# Designing a minibinder against a Flavobacteriaceae DMP19 family protein

The site on this DMP19 family protein from Flavobacteriaceae posed a problem of mixed chemistry. Aromatic and aliphatic surfaces lay among carboxylates, asparagines and loop backbone, and a helical binder had to cover the former without depriving the latter of hydrogen bonds. All structures and binding effects described here were computed, and none was measured.

Target sequence: METVLEMDREDLIVTEIDTYLNEISNYGQEIEKLNSSQRVLLIIENLQREINNGGFKQFYWNSSGDYAMETVDTLKQIGATITAGVVKKANDQFPDGLVPEDRDKRGEVLNLIGEKSSEYWNALDLKFYGPNKETGIWEIDDLPNLLIKFVKANKADFEK

Starting binder, 82 residues: MIRPEDARFLARYRRIIAHYGGRRVLPILAEVIERLPPEDREFYREILAELREIAARGSSPAGTRRVLELYRRALARLEAAQ

In silico complex, binder last:
């Protein structure tokens, strides 16, 4: 009971911070305005948002893709090593595993590799949407819980 | 009553779809809902219908607030069902 209620309130805190950070950073387009801890939260929240709505293809197509390479290290920073591995596999569909930061260049590559990579990305997307149907086990980290811990460990960086 | 694996999914559901337009997750939620006991099924169907409407409208602060309210209702129901 108490643990679930605490988690519910804590989820609201992360969501409110995410909303604020997106407002002040123009939805990640101006992330230089954020301190390092705020950047971690925004990057990982944007990852989840894009995948849950349109998969890795949407993630790369939108501004979140500008930080796709940094996203792997950011996930490792909060202890999300399983998820970091999944994002690395998704990034590796790009030539040499290098996701262009420039939106137009990234879009050109997506147009060239898109059909085959879409099948690979669709399989990775499923890991975010639910547990493996055969095992009942989630194949990504519990990102919301890890972000709550991260915010608590870095409270000063999220105070206004 | 609610199977343990479905309860775990529903508890984690709020974490997955807290972000606007969780379009890719909603069909999976629908599958879980149809496996629930009849009383729980009707409750979560109403939640799902609203989530689909919010997702169709796209991201907005009002949509986020409504999603969070729906999560609170869903969590309270899940705790009562245990």
């Amino acid at each position: 009971m108490e643990t679930v209620l605490e988690m519910d309130r804590e989820d609201l805190i992360v969501t409110e911070i995410d909303t604020y950070l997106n407002e002040i950073s123009n939805y990640g387009q101006e992330i230089e305005k954020l301190n390092s801890s705020q950047r971690v939260l925004l990057i990982i929240e944007n990852l989840q948002r894009e995948i849950n709505n349109g998969g890795f293809k949407q993630f790369y197509w939108n501004s979140s893709g500008d930080y796709a390479m940094e996203t792997v290290d950011t996930l490792k920073q909060i202890g999300a090593t399983i998820t970091a591995g999944v994002v690395k596999k998704a990034n590796d569909q790009f030539p040499d595993g290098l996701v262009p930061e420039d939106r137009d260049k990234r879009g050109e590559v997506l147009n060239l590799i898109g059909e085959k990579s879409s099948e690979y990305w669709n399989a990775l997307d499923l890991k975010f949407y639910g547990p493996n149907k055969e095992t009942g086990i989630w194949e990504i980290d519990d990102l919301p819980n890890l972000l709550i811990k991260f915010v608590k460990a870095n409270k000063a960086d999220f105070e206004k | 009553m609610i199977r343990p694996e479905d309860a775990r999914f529903l508890a984690r559901y709020r974490r997955i779809i807290a972000h606007y337009g969780g379009r890719r997750v909603l069909p999976i939620l629908a599958e879980v809902i149809e496996r629930l006991p009849p009383e729980d099924r009707e409750f979560y169907r109403e939640i799902l219908a609203e989530l689909r409407e919010i997702a169709a409208r796209g991201s907005s602060p009002a949509g986020t607030r409504r999603v969070l309210e729906l999560y609170r209702r869903a969590l309270a129901r899940l705790e009562a069902a245990q």

Each trial was made from, and compared with, the best design so far, called the baseline. Target residues are identified as such; all others belong to the binder.

Trial 1. The mutations p.Arg12Met + p.Arg24Leu + p.Glu31Tyr + p.Arg72Lys lowered predicted affinity, and no reliable complex emerged. In the baseline, Arg12 hydrogen-bonded to the backbone of target Asp141, while Arg24 and Glu31 formed salt bridges with target Asp125 and Lys133, respectively. The uncharged replacements could not form such bridges, a plausible cause of the decline.

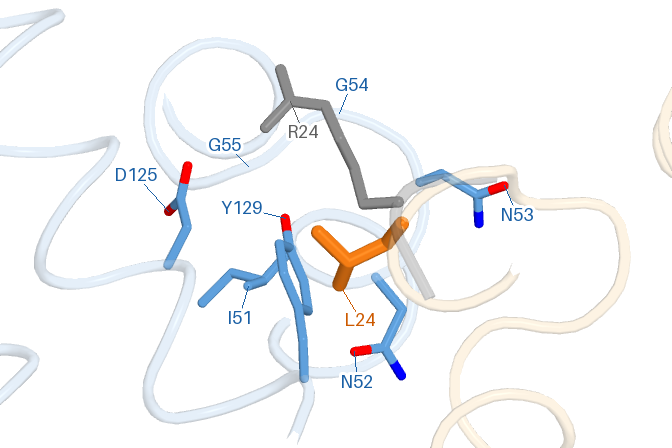
The p.Arg24Leu variant laid onto the earlier pose near target Asn52, Asp125 and Tyr129, with the old side chain gray, the new one orange and target residues blue. These views use one predicted model apiece and draw its polar contacts as dashes; the text follows the consensus of the predictions, so the two can differ.

Trial 2. With p.Tyr20Phe + p.Gln82Arg, predicted affinity was higher. Tyr20 had offered a backbone hydrogen bond to target Asn53, whereas Phe20, lacking the hydroxyl, rested against target Glu45, Gln48 and Arg49. Arg82 gave the previously unengaged terminus a salt bridge to target Glu2. Either gain could have been responsible, and both mutations entered the baseline.

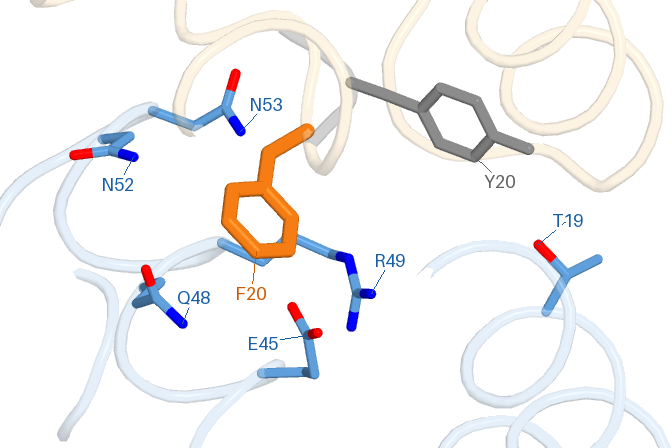
The p.Tyr20Phe mutation beside target Glu45, Gln48, Arg49 and Asn53.

Trial 3. Predicted affinity was lower for p.Leu75Phe + p.Arg82Tyr. The binder moved, and position 75 in helix 4 exchanged target Asp8 and Arg9 for target Val4 and Met7. Tyr82 lost the terminal salt bridge, and the new hydrophobic contacts apparently did not compensate.

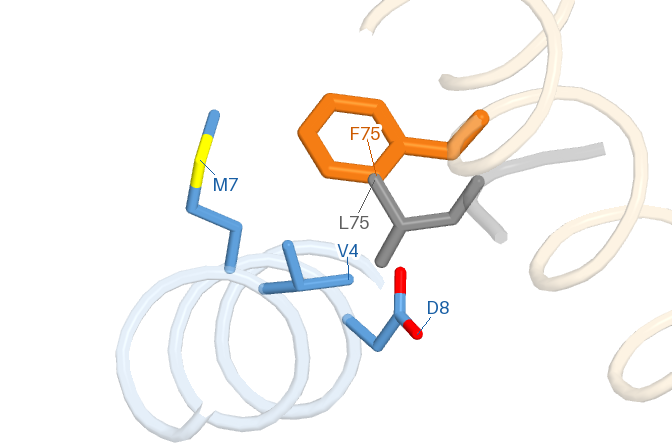
The p.Leu75Phe mutation near target Val4, Met7 and Asp8, with the old binder laid onto the new pose.

Trial 4. The pair p.Tyr13Phe + p.Thr64Asp gave lower predicted affinity. Tyr13 had grazed target Tyr129 and Trp138, but Phe13 made no lasting contact. Thr64 had leaned on target Thr19, while Asp64 only brushed target Tyr27. Small losses on both helices may have added up.

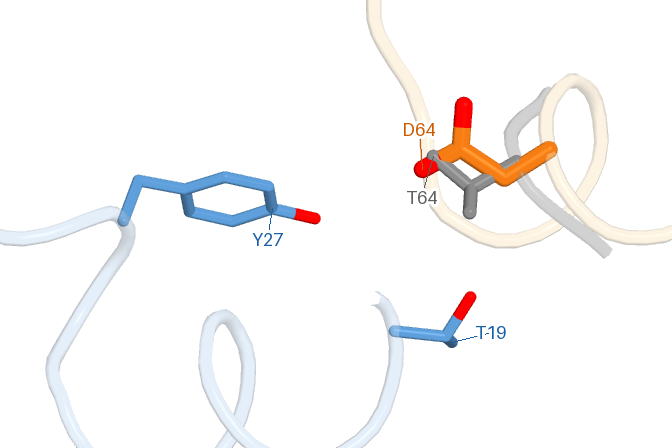
The p.Thr64Asp mutation near target Thr19 and Tyr27.

Trial 5. Combining p.Arg14Glu + p.Arg23Lys + p.Leu68His + p.Leu75Ile lowered predicted affinity. Charge reversal at position 14 removed a salt bridge to target Asp8, and His68 and Ile75 made less contact than the leucines had. Lys23 preserved the backbone hydrogen bonds to target Asn52 and Asn53, making it the least likely cause.

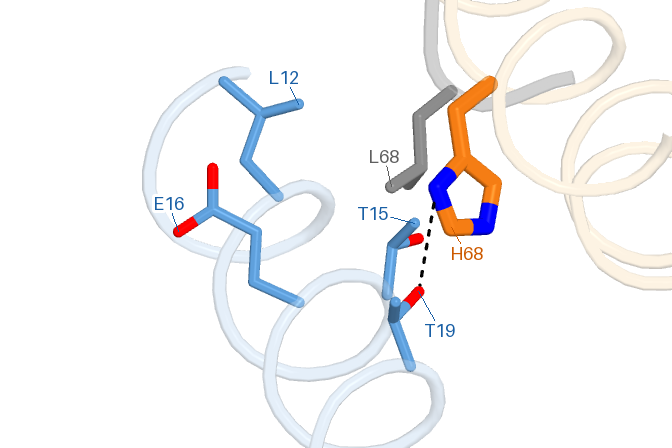
The p.Leu68His mutation near target Leu12, Thr15 and Glu16.

Trial 6. For p.Glu79Arg + p.Arg82Ala, predicted affinity was lower. Arg79 still touched target Leu5 but could not replace the glutamate's salt bridge to target Arg9. Ala82 gave up the bridge to target Glu2, so the end of the binder had probably lost useful charge pairing.

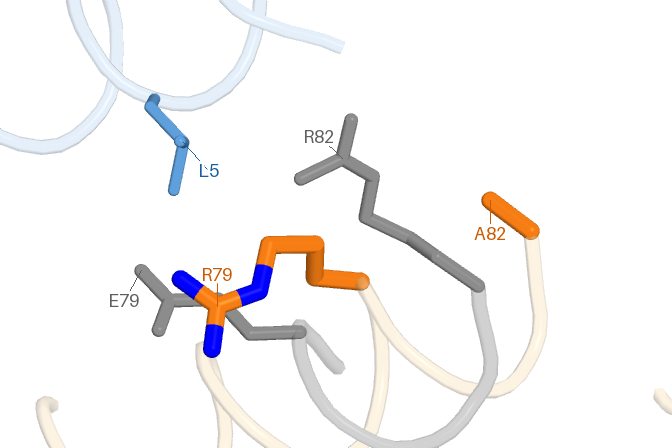
The p.Glu79Arg + p.Arg82Ala mutations with target Leu5, the old binder laid onto the new pose.

Trial 7. The mutations p.His19Ala + p.Arg82Gln led to lower predicted affinity. His19 in helix 1 had hydrogen-bonded to target Thr15 and Glu45, which a methyl group could not do. The binder settled differently, with Ala19 against target Asn52. Gln82 also disengaged, so the histidine's contribution was not isolated.

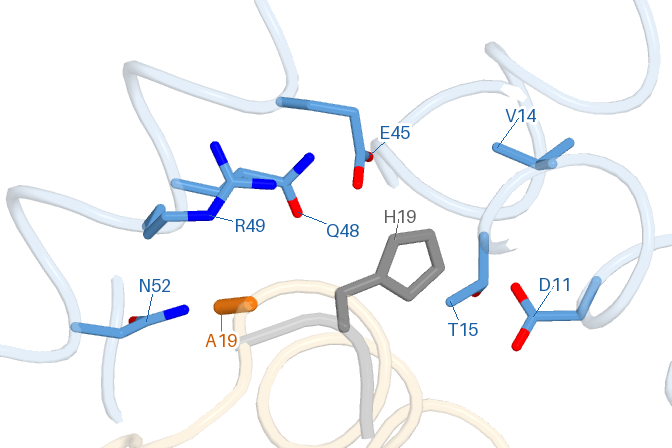
The p.His19Ala mutation near target Thr15, Glu45 and Asn52.

Trial 8. Predicted affinity was much higher with p.Phe9Leu + p.Ile28Pro, and both were carried forward. Phe9 had only skimmed target Gly130 and Pro131, whereas the smaller Leu9 nestled against target Pro131 and Trp138. Pro28 kept the isoleucine's contact with target Tyr129, and His19 gained target Val14 and Pro144. Better seating of helix 1 was one possible explanation, though proline may also have reshaped helix 2.

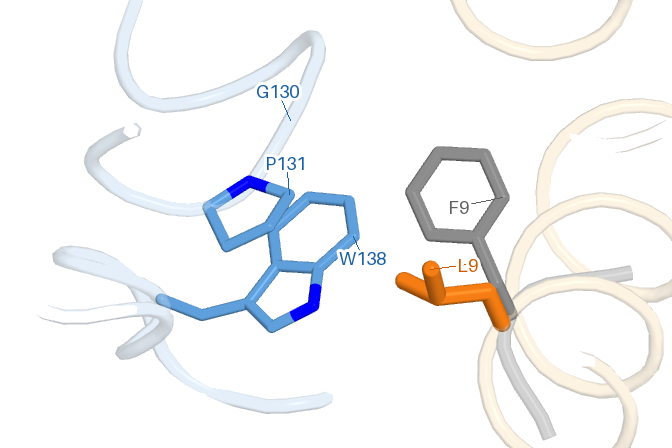
The p.Phe9Leu mutation beside target Gly130, Pro131 and Trp138.

Trial 9. Restoring two starting residues, p.Phe20Tyr + p.Pro28Ile, made predicted affinity much lower. Phe20 had lain against target Arg49; Tyr20 instead contacted target Gln48 and Pro144 and hydrogen-bonded to target Glu45. Ile28 still met target Tyr129. Although His19 and Tyr71 each lost an interaction, the contacts did not readily explain so large a fall. Phe20, Pro28 or both evidently mattered.

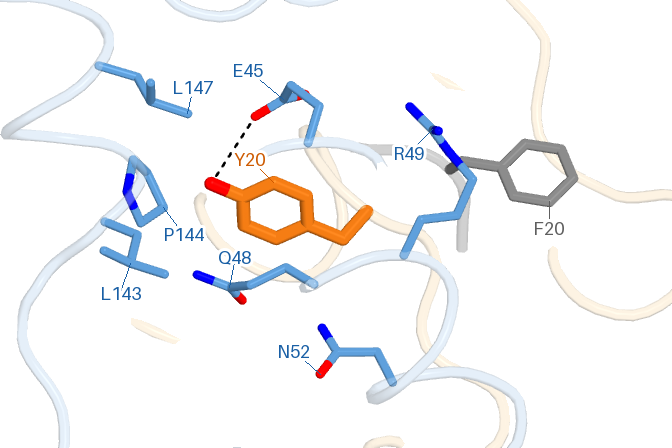
The p.Phe20Tyr mutation near target Glu45, Gln48, Arg49 and Pro144.

Trial 10. The seemingly conservative p.Arg15Lys + p.Val25Ala gave much lower predicted affinity. Lys15 retained the arginine's contacts with target Asp11 and Pro144. Val25 had covered target Asn52 and Tyr129, but Ala25 scarcely reached the asparagine and left the ring. This lost packing was the more visible explanation, although a cost from lysine could not be excluded.

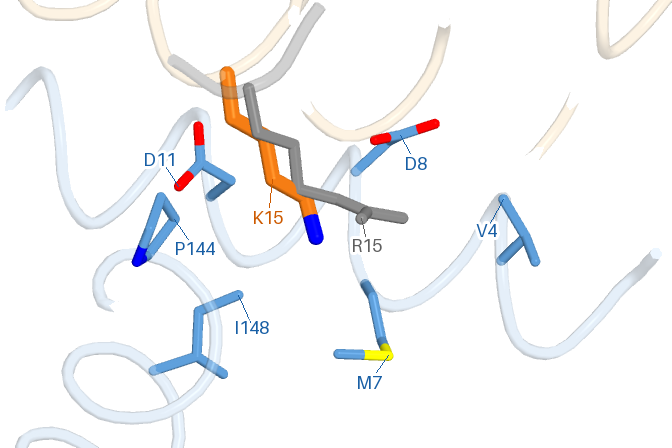
The p.Arg15Lys mutation near target Asp11 and Pro144.

Trial 11. With p.Arg15Gln + p.Arg24Trp, predicted affinity was much lower, and the binder could not be placed with confidence. Arg24 had lain along target Asn52, Asn53 and Gly54, hydrogen-bonding to target Tyr129 and pairing with target Asp125. A rigid, neutral indole seemed ill suited to that role, and Gln15 also removed a positive charge beside target Asp11.

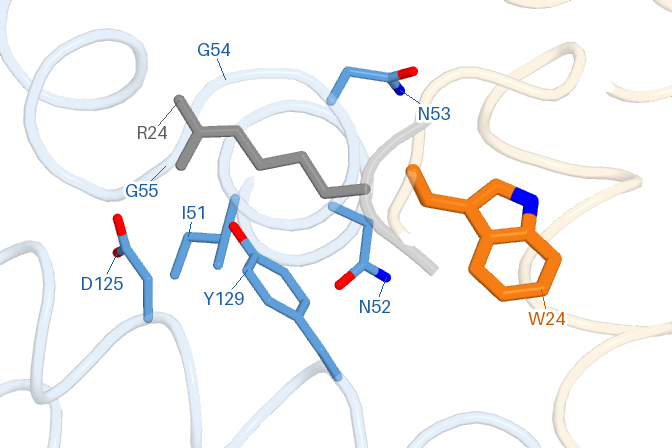
The p.Arg24Trp variant laid onto the earlier pose near target Asn52, Asp125 and Tyr129.

Trial 12. The set p.Arg8Ala + p.Pro27Asp + p.Ser59Glu + p.Thr64Gln produced higher predicted affinity and became the baseline. None of the old residues had held the target consistently, and among the new ones only Glu59 brushed it, at target Arg49 and Asn53. Elsewhere, Arg15 gained a hydrogen bond to target Asn145 and Phe20 reached target Leu147, suggesting an indirect benefit.

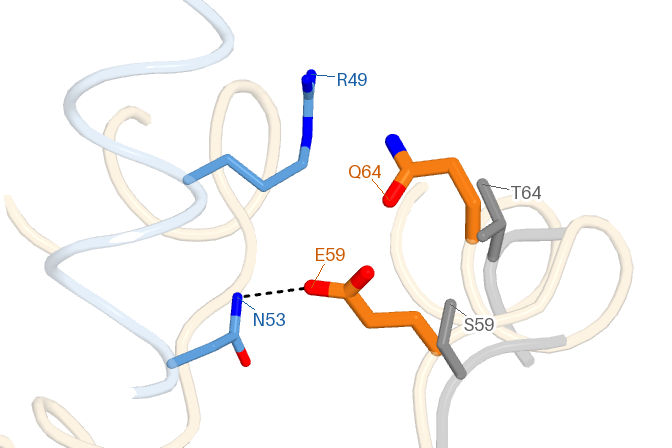
The p.Ser59Glu + p.Thr64Gln mutations with target Arg49 and Asn53.

Trial 13. For p.Arg12Tyr + p.Arg15Glu, predicted affinity was much lower. Tyr12 still touched target Trp138 but lost the arginine's hydrogen bonds to the backbone of target Ile140 and Asp141. Glu15 put a negative charge beside target Asp11, where Arg15 had formed a salt bridge. Repulsion and lost hydrogen bonding probably both contributed.

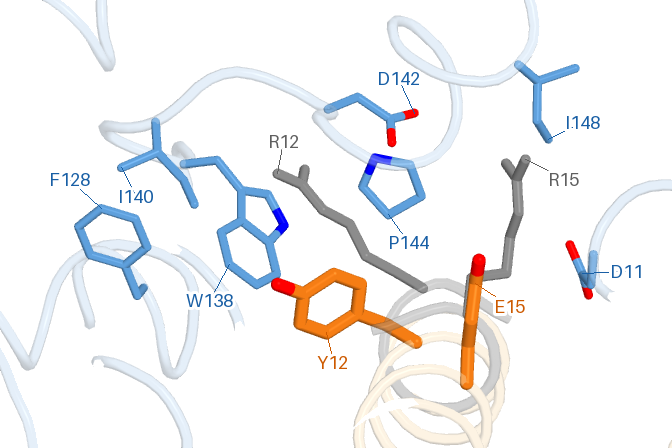
The p.Arg12Tyr + p.Arg15Glu mutations near target Asp11, Trp138, Ile140 and Pro144.

Trial 14. The combination p.Arg12Lys + p.Ala18Asp + p.Arg24Ile + p.Arg72Lys gave much lower predicted affinity and no dependable binding geometry. Lys12 kept the charge but lacked the guanidinium's spread of hydrogen-bond donors, and Ile24 could not pair with target Asp125. Ala18 and Arg72, beside target Thr15 and Leu12 respectively, had had smaller roles.

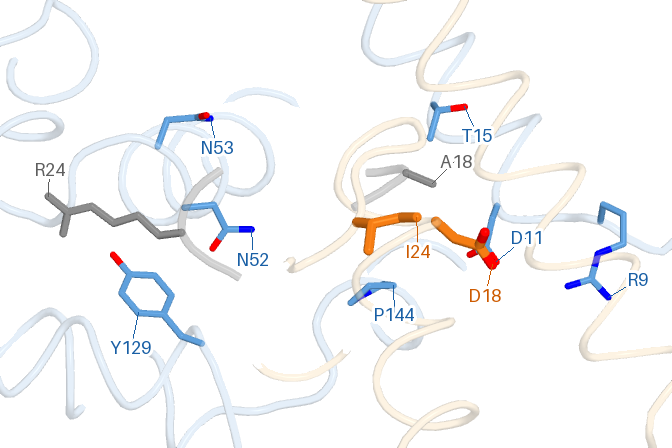
The p.Ala18Asp + p.Arg24Ile variant laid onto the earlier pose near target Thr15, Asn52 and Tyr129.

Trial 15. Predicted affinity was much lower for p.Arg12His + p.Gly22Asp + p.Arg23Glu + p.Leu68Trp, and its placement was uncertain. His12 was probably too short to reach the target backbone as arginine had. Two acids also replaced residues beside target Asn52 and Asn53, and a bulky indole replaced a leucine that had only grazed the target. No single cause could be assigned.

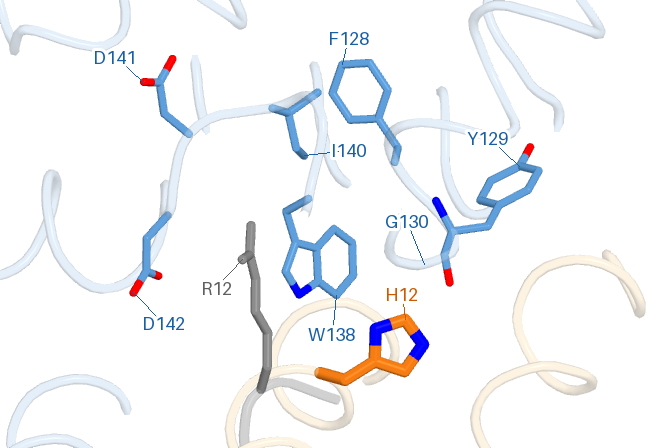
The p.Arg12His mutation near target Trp138, Ile140, Asp141 and Asp142.

Trial 16. The pair p.Gly22Arg + p.Arg24Met resulted in much lower predicted affinity. Gly22 had brushed target Asn52, and Arg22 made a backbone hydrogen bond to target Asn53. Met24, however, kept none of the arginine's contacts, including those with target Asp125 and Tyr129. Neither a long neutral chain nor a relocated charge appeared to replace Arg24.

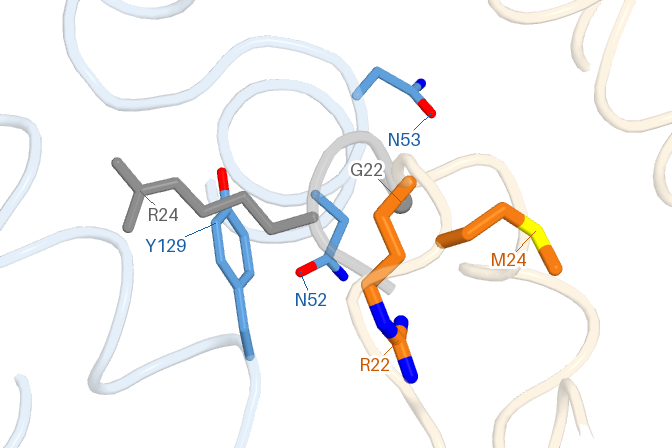
The p.Gly22Arg + p.Arg24Met mutations near target Asn52, Asn53 and Tyr129, with the old binder laid onto the new pose.

The best design came from trial 12 and also carried the mutations of trials 2 and 8. Its interface was modelled with confidence, and its predicted affinity was much higher than that of the starting binder.

Final sequence: MIRPEDAALLARYRRIIAHFGGRRVLDPLAEVIERLPPEDREFYREILAELREIAARGESPAGQRRVLELYRRALARLEAAR

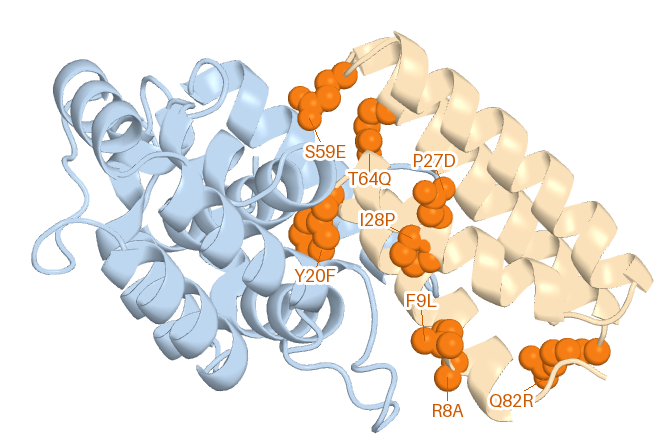
The whole final complex, with the target pale blue, the binder pale orange and side chains that differ from the start as orange spheres.

Every trial changed several residues, so preferences at single positions remained inferences. The predictions favored arginine at three positions: Arg12 against target Trp138 and the nearby loop backbone, Arg15 between target Asp11 and Asn145, and Arg24 spanning target Asn52, Asp125 and Tyr129. Every variant replacing one of these had lower predicted affinity, even when lysine preserved the charge.

Around them, the predictions favored close nonpolar packing: Leu9 and Ile16 on target Trp138, Phe20 against target Leu143, Pro144 and Leu147, and Val25 and Pro28 on target Tyr129. Polar support came from Tyr13 at the backbone of target Tyr129, His19 at target Asp11 and Glu45, Tyr71 at target Asp11, and Glu31 at target Lys133. Arg82 was retained but made no consistent contact in the final model. The changes to avoid, by these predictions, were removing the three key arginines, placing an acid beside target Asp11, shrinking His19 or Val25 to alanine, and restoring Tyr20 and Ile28 together.